Reading substitutions in an antibody against a Vibrio vulnificus phosphatase

The starting design is an antibody Fv that sits against the C-terminal helix of a Vibrio vulnificus phosphatase and the strands beside it. All structures and binding outcomes here are computer predictions, not measurements.

Target sequence: MNILFVCSRNKLRSPTGEAVFANSSDMEVRSAGISNDAQVPVSVEDVEWADVIFVMEQSQKSKLIKKFRGQINRQRIICLGIPDIYKYMDPELVEIFKRKVPQYL

Starting design: VH: QVQLVQSGAEVKKPGSSVKVSCKASGGSFKINKFSWVRQAPGQGLEWMGGINKIFSLENYAQKFQGRVTITADESSAYMELSSLRSEDTAVYYCATNDPNEDIPGFAYWGQGTLVTVSS VL: DIQMTQSPSTLSASVGDRVTITCRASQNIDDDLAWYQQKPGKAPNLLIYKASNLHTGVPSRFSGSGSGTEFTLTISSLQPDDLATYYCQQYYTGYTFGQGTKVEVK

Folding the sequences together gives this model.
């Protein structure tokens, strides 16, 4: 199962999600940012590779769908509702990912 | 449409074990999550435990820890309850979420399996 | 385990009445709450998920609200088909059902 974590700039939330699940045996994980100035911008290849795309906020879901309309067909796009208030690998953020992601898989 | 079909009713003696099966069929996606919920006559719903095959994760309600074992294969889940007592008489349901939607609740339920524990 | 407490245990109402059922969690569960309807001899049916989202096919007279520790299920105008037992369920960590609320006709 191919999992893509997406936030705005790919600095804090989405790289934390990738790191939390990096060693899961039944999953391949990546992270990216939807903003043009993101550290790793979401590519067409990332979207086509993914089975499930987790976004942090509903606005990111809307942007992703608009930007990649031609490549989205089979993917599940799920908003986790994680606000932009956490540092990379914040223990609280790590626990939020560990709780929320299994709810949808 | 996902369908969950459970094994038939069972009559057991106190101190024995029961194993109930739940087979998933239909739908476009593989079912990776199963939960077991029981309901004693005239009583409420009680979550016993579940399995998530993606994470190789089994989780049990504290009340059943040590007596319940939940396993799964490609299309089925199994719940084994040991050291049966008369208060274990109940209908046992398997349930899962809708894999095609982002719905964490139990959208699909089996028909239920009556387990009767009596001397 | 997180405890879920429903009130009332039994509710008598007339057809057309507004019915409100409450559910209280022993700790914060955000909006990770579902509501189920169960009729005698049948498996439960999912009504609401994420505290307020109606599951497919559920009539619009059903609504849910709340977050944190306190949640409500409302039936705006009770119909004969709504006579059932209703359960809340948290899915924040593990799963826990409330004790149930039986809705009866006056």
């Amino acid at each position: 199962m191919n999992i893509l974590f997406v936030c705005s700039r790919n600095k804090l939330r989405s790289p934390t999600g990738e790191a939390v699940f990096a060693n899961s045996s039944d999953m391949e994980v990546r992270s990216a940012g939807i903003s043009n100035d993101a550290q790793v911008p979401v590519s067409v290849e990332d979207v086509e590779w993914a089975d499930v795309i987790f976004v942090m906020e509903q606005s990111q879901k809307s942007k992703l769908i608009k930007k990649f309309r031609g490549q989205i067909n089979r993917q599940r796009i799920i908003c986790l509702g994680i606000p932009d208030i956490y540092k990379y690998m914040d223990p609280e953020l790590v626990e939020i990912f560990k709780r929320k992601v299994p709810q949808y898989l | 449409q996902v369908q969950l079909v459970q094994s038939g009713a069972e009559v057991k003696k106190p101190g024995s074990s029961v194993k109930v099966s739940c087979k998933a069929s239909g739908g476009s996606f593989k079912i990776n999550k199963f939960s077991w919920v029981r309901q004693a006559p005239g009583q409420g719903l009680e979550w016993m435990g579940g399995i998530n095959k993606i994470f190789s994760l089994e989780n049990y309600a504290q009340k059943f820890q040590g007596r319940v074992t939940i396993t799964a294969d490609e299309s089925s889940a199994y719940m084994e309850l040991s050291s049966l007592r008369s208060e274990d008489t109940a209908v046992y349901y398997c349930a899962t979420n809708d894999p095609n939607e982002d719905i964490p609740g139990f959208a699909y339920w089996g028909q239920g399996t009556l387990v009767t524990v009596s001397s | 385990d997180i405890q879920m407490t429903q009130s009332p245990s039994t509710l008598s109402a007339s057809v057309g009445d507004r019915v409100t059922i409450t559910c209280r969690a022993s700790q914060n569960i955000d909006d990770d709450l579902a509501w189920y309807q169960q009729k005698p001899g049948k498996a439960p049916n999912l009504l609401i998920y994420k505290a307020s989202n109606l599951h497919t096919g559920v009539p619009s007279r059903f609504s849910g609200s709340g977050s944190g520790t306190e949640f409500t299920l409302t039936i705006s105008s009770l119909q004969p088909d709504d006579l059932a037992t209703y359960y809340c369920q948290q899915y924040y960590t593990g799963y826990t059902f409330g004790q149930g609320t039986k809705v009866e006709v006056k």

HC and LC mark the antibody's heavy and light chains, numbered sequentially along each chain rather than by an antibody scheme. Residues without a prefix belong to the target.

HC I54 and HC F55, in CDR-H2, lie against a hydrophobic patch formed by M1, F21, M27, P102 and the terminal L105. CDR-H3 reaches R76 and I78 on a strand and Y104 on the helix. The light chain meets the helix at R99 and Q103. Each trial is compared with the parent sequence, the best design up to that point.

1. What does HC N97I + HC P99Q do to CDR-H3? HC N97 has no steady contact, and the backbone of HC P99 hydrogen-bonds to R76. Result: The pair is predicted to strengthen binding and becomes the parent sequence. HC I97 packs against Y104, HC Q99 keeps the backbone bond, and HC D102 gains a salt bridge to R76 while leaving Y104. Added hydrophobic contact plausibly helps, though neither substitution is tested alone.

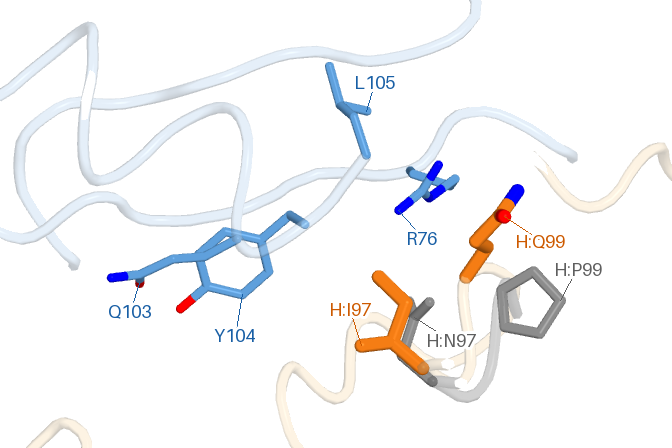
HC N97I + HC P99Q near R76 and Y104, with old side chains gray, new ones orange and target residues blue. Each close-up shows one of several predicted models, with close polar atoms joined by dashes; a bond that most other predictions lack is treated as absent in the text.

2. How does HC Q99N + HC D102R fare? HC Q99 bonds to R76 through its backbone, while HC D102 pairs with that arginine and rests on I78. Result: Predicted affinity falls steeply, and no reliable pose emerges. Placing one arginine beside another could cause repulsion, but the shorter amide may also contribute.

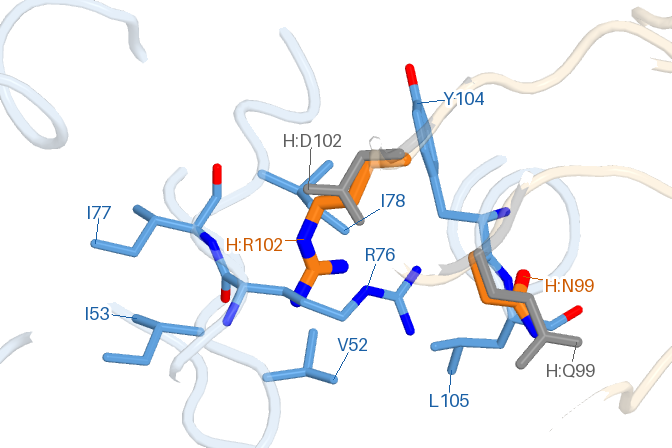
HC Q99N + HC D102R, laid onto the parent's pose near R76 and I78.

3. What follows from LC Y91S in CDR-L3? The tyrosine lies against Q103 and hydrogen-bonds to it through its own backbone. Result: This variant is predicted to bind far worse, with no dependable placement. Serine could still offer the backbone bond, so the missing ring, supporting either Q103 or the antibody's own loops, is the likely cause.

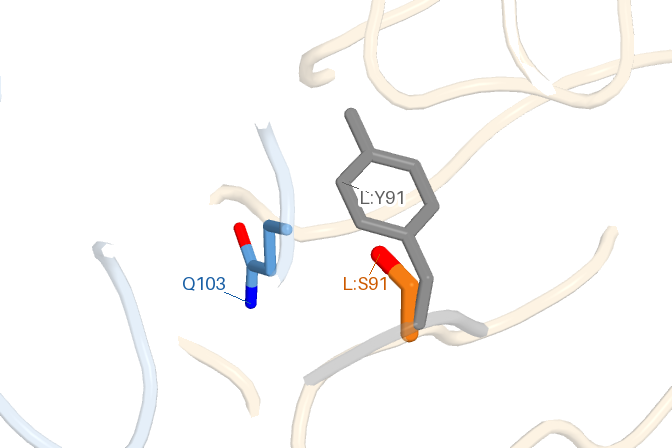
LC Y91S beside Q103.

4. What is the effect of HC K33Q in CDR-H1? The lysine hydrogen-bonds to the backbone of P102. Result: The substitution comes out ahead in the prediction and is carried forward. Glutamine bonds to the backbones of both P102 and L105. Its amide can donate and accept hydrogen bonds, which may suit the exposed backbone where the helix ends.

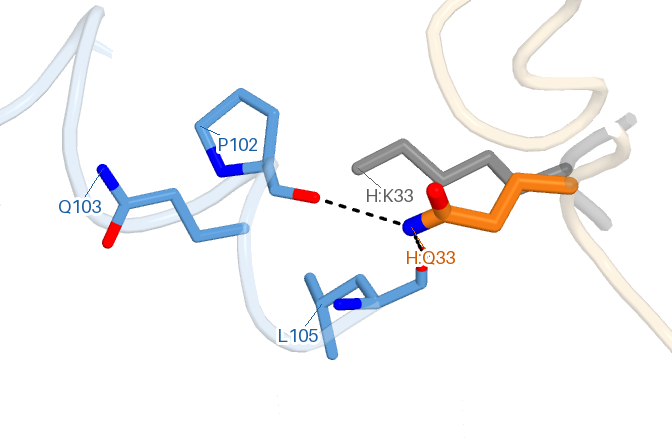
HC K33Q with P102, Q103 and L105.

5. How does HC I54N + HC Q99E compare? HC I54 touches M27, and HC Q99 makes its backbone bond to R76. Result: The pair is expected to hurt binding badly. Both contacts persist, so they do not explain the drop. A polar amide against methionine, or the cost of partly burying a new charge, might be responsible.

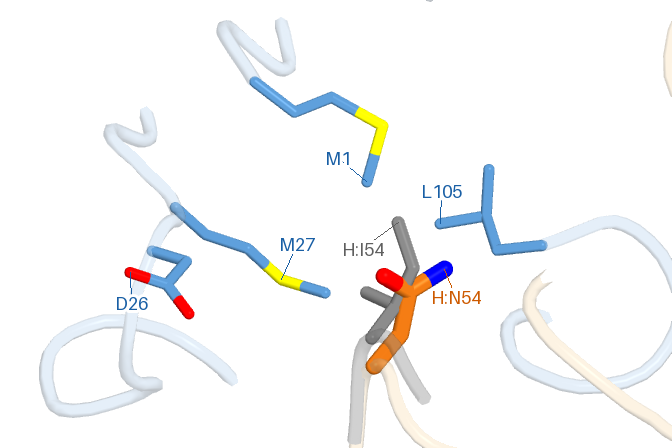
HC I54N near M1, D26, M27 and L105.

6. What happens with HC F55L + LC D32Y + LC Y92S? HC F55 contacts F21, M27, P102 and L105. LC D32 forms a salt bridge with R99 and a hydrogen bond with Q103, and LC Y92 leans on R99. Result: The design lands far behind in the prediction, and its pose is uncertain. Two aromatic rings and an acid disappear together, so no single loss can be blamed.

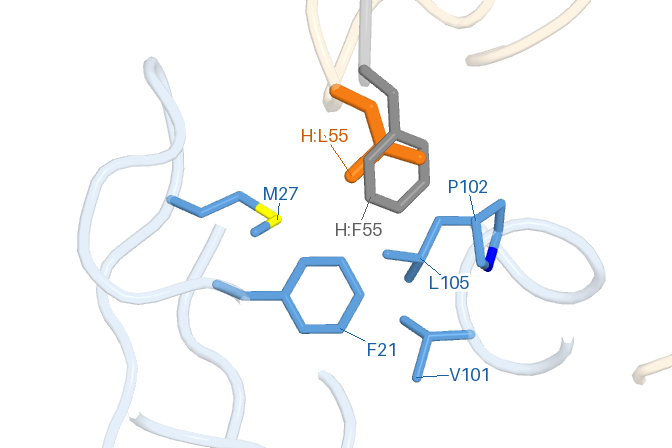
HC F55L among F21, M27, V101, P102 and L105.

7. Where does HC K53R + LC D30N lead? HC K53 grazes D26, and LC D30 forms a salt bridge with R99. Result: Predicted affinity falls. The antibody shifts, leaving HC R53 without a steady partner and LC N30 just brushing G81. The heavy chain gains contacts at the helix end, but the light chain loosens around Q103. Losing an acid beside the basic helix is a plausible cause.

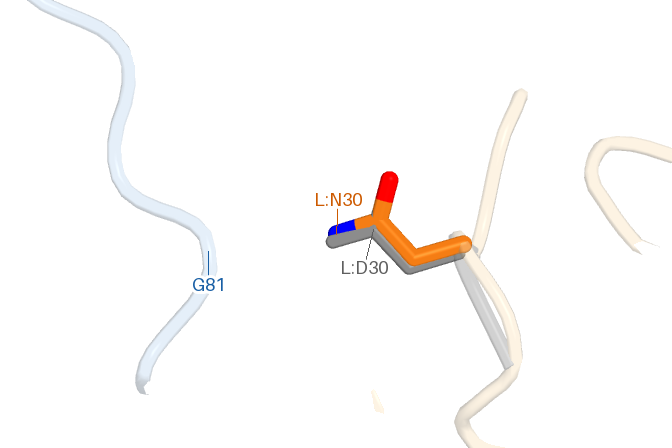
LC D30N near G81, with the parent laid onto the variant's pose.

8. What does HC Q33I + HC S56F do? HC Q33 bonds to the backbones of P102 and L105, while HC S56 only skims D26. Result: The pair is predicted to weaken binding greatly, and no trustworthy pose is found. Isoleucine's side chain cannot make those hydrogen bonds, and phenylalanine may crowd the edge of the site.

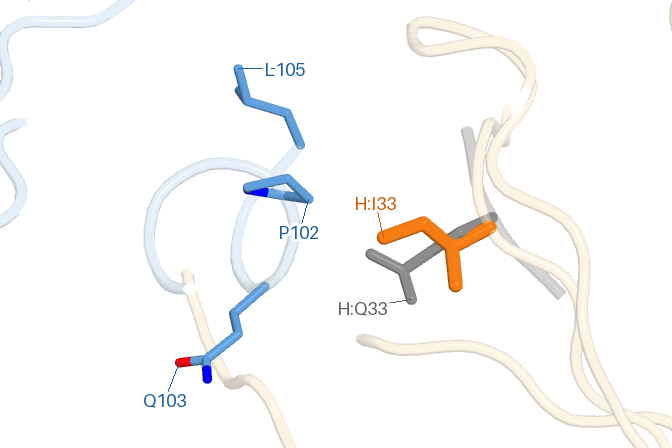
HC Q33I with P102, Q103 and L105.

9. How does HC K53H + HC Q99Y + LC Y92Q fare? The old residues respectively graze D26, bond through the backbone to R76 and lie against R99. Result: Predicted binding is about level, and the parent sequence stays. All three contacts survive. HC Y99 also packs against R76 and L105 and bonds to the L105 backbone, but HC Q33 and HC N52 lose their bonds there. Gains and losses may cancel.

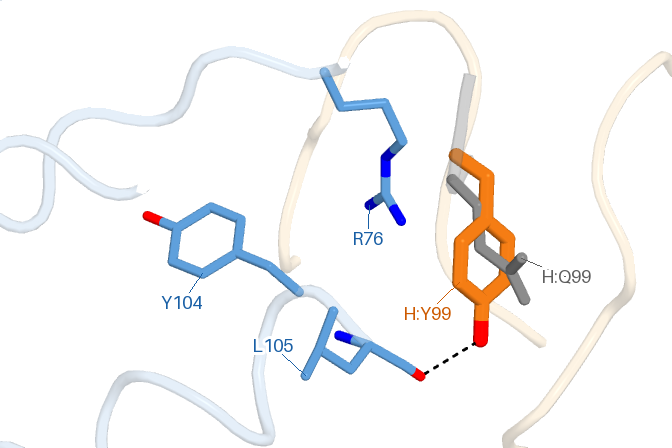
HC Q99Y near R76, Y104 and L105.

10. What is the effect of HC D102T? The aspartate contacts R76 and I78 and forms a salt bridge with the former. Result: Predicted affinity rises, and the substitution is kept. Threonine retains both packing contacts without the charge. The backbone bond to R76 passes from HC Q99 to HC N100, HC I97 reaches L105, and HC L57 meets P102. A small neutral side chain may sit more comfortably beside I78, outweighing the salt bridge.

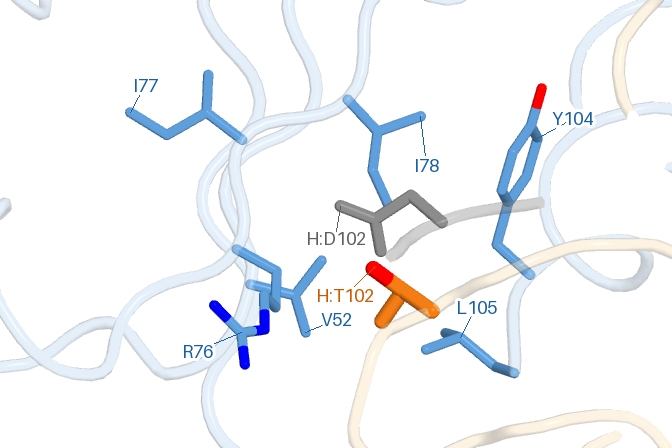
HC D102T beside R76 and I78.

11. What follows from HC N52S in CDR-H2? The asparagine now only lightly touches P102 and L105. Result: The variant is predicted to bind worse. Serine brushes P102 alone, HC L57 slips off P102, and LC D32 loses its bond to Q103, though other contacts form. Asparagine may help position its loop, since its direct contacts explain little.

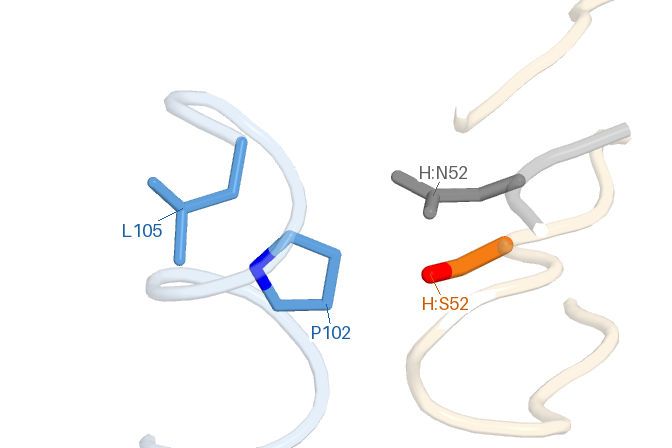
HC N52S near P102 and L105.

12. How does HC F29Y + HC I54L compare? HC F29 has no steady partner, and HC I54 rests on M27. Result: The pair is expected to help and enters the parent sequence. HC L54 spans D26, M27 and L105, while HC Y29 stays clear of the target. LC D32 gains a salt bridge to K100 but loses its bond to Q103. Leucine's shape may fit the patch better, although an indirect effect of the tyrosine remains possible.

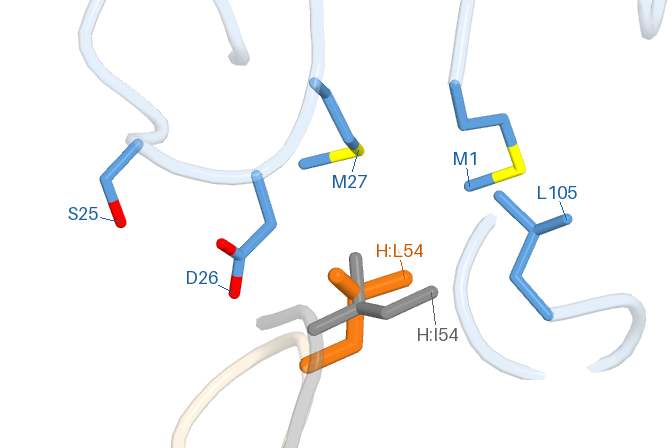
HC I54L near D26, M27 and L105.

13. What happens with HC L54I + LC D32Y? HC L54 contacts D26, M27 and L105, and LC D32 pairs with both R99 and K100. Result: Predicted affinity drops sharply. HC I54 reaches only M27, and LC Y32 lies against K100 and Q103 with no salt bridges. Isoleucine served in earlier parents, so the lost acid is the stronger suspect, though it is not isolated.

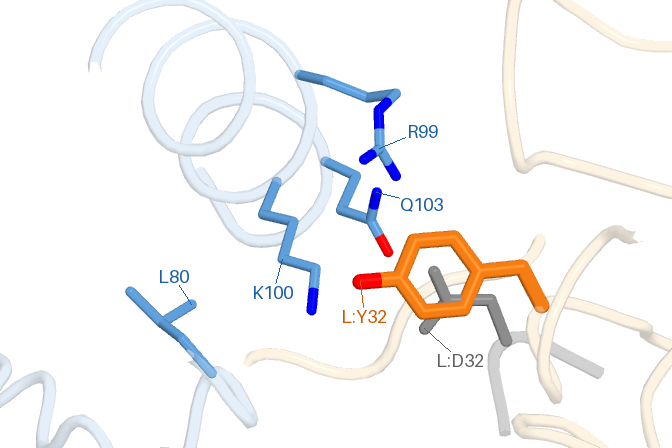
LC D32Y near R99, K100 and Q103.

14. What does HC K53R + HC L57I + LC Y95T do? Of the three old residues, only HC L57 has a steady contact, with P102. Result: The combination comes out ahead in the prediction and is adopted. HC I57 stays on P102, and the other two remain off the target. LC D32 regains its bond to Q103, while LC Y92 loses backbone bonds. These contacts do not account for the gain, but the tolerance of HC R53 casts further suspicion on LC D30N in trial 7.

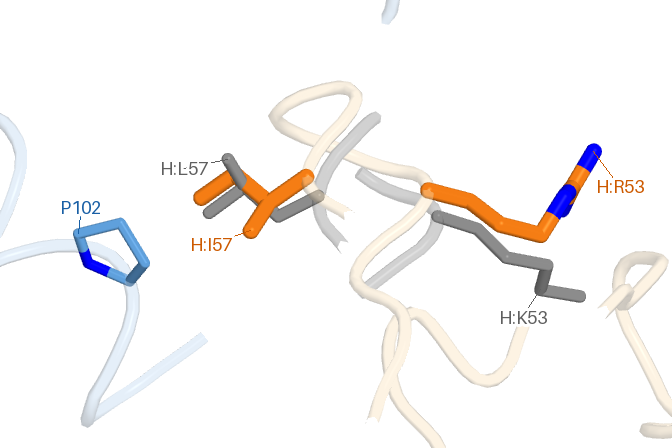
HC K53R + HC L57I, shown with P102.

15. How does HC F55Y + LC Y92R fare? HC F55 nests among F21, M27, V101, P102 and L105, and LC Y92 both packs against and hydrogen-bonds to R99. Result: The pair is predicted to bind much worse, with no credible pose. Burying a hydroxyl in a hydrophobic pocket could be costly, as could setting an arginine against R99.

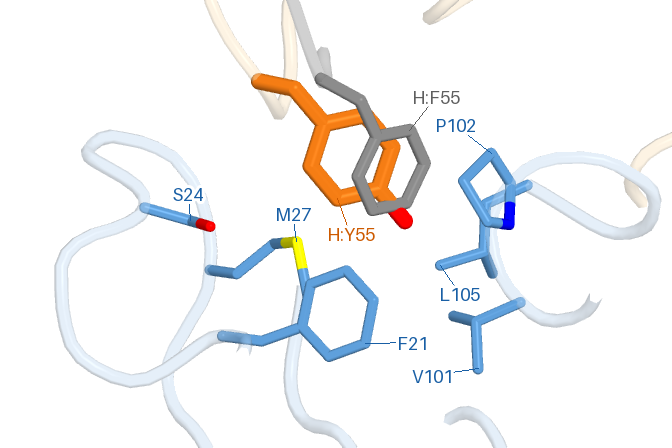
HC F55Y among F21, M27, V101, P102 and L105.

The best design is that of trial 14, predicted to bind far better than the start and with a confidently modelled interface. It carries HC F29Y + HC K33Q + HC K53R + HC I54L + HC L57I + HC N97I + HC P99Q + HC D102T + LC Y95T.

Final design: VH: QVQLVQSGAEVKKPGSSVKVSCKASGGSYKINQFSWVRQAPGQGLEWMGGINRLFSIENYAQKFQGRVTITADESSAYMELSSLRSEDTAVYYCATIDQNETIPGFAYWGQGTLVTVSS VL: DIQMTQSPSTLSASVGDRVTITCRASQNIDDDLAWYQQKPGKAPNLLIYKASNLHTGVPSRFSGSGSGTEFTLTISSLQPDDLATYYCQQYYTGTTFGQGTKVEVK

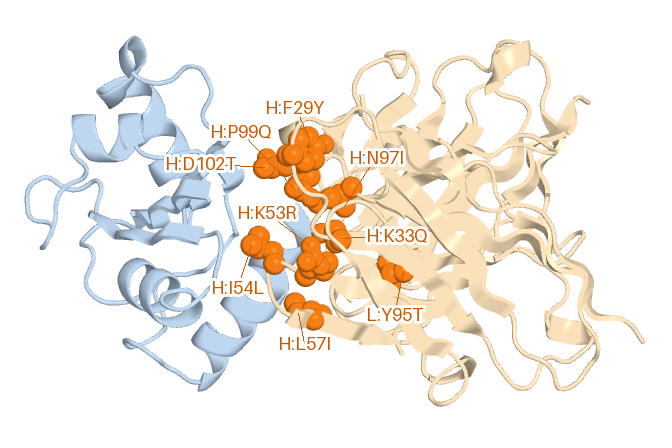
The final complex, with the target pale blue, the antibody pale orange and side chains that differ from the start as orange spheres.

The predictions favor hydrophobic cover for the target's C-terminus and the patch beside it: phenylalanine at HC 55, with aliphatic side chains at HC 54 against M27, HC 57 against P102 and HC 97 against Y104 and L105. Glutamine at HC 33 suits the exposed backbone of P102, and asparagine is preferred to serine at HC 52. Beside I78 they favor threonine at HC 102, while HC N100 and HC E101 engage R76 in the final model. On the light chain, they favor acids at LC 30 and LC 32 facing R99 and K100, and tyrosine at LC 91 against Q103.

The clearest thing to avoid is shrinking LC Y91 to serine. On the weaker evidence of combined substitutions, the predictions also discourage removing those light-chain acids, adding polar groups at HC 54 or HC 55, making HC 33 nonpolar, and placing arginine opposite R76 or R99.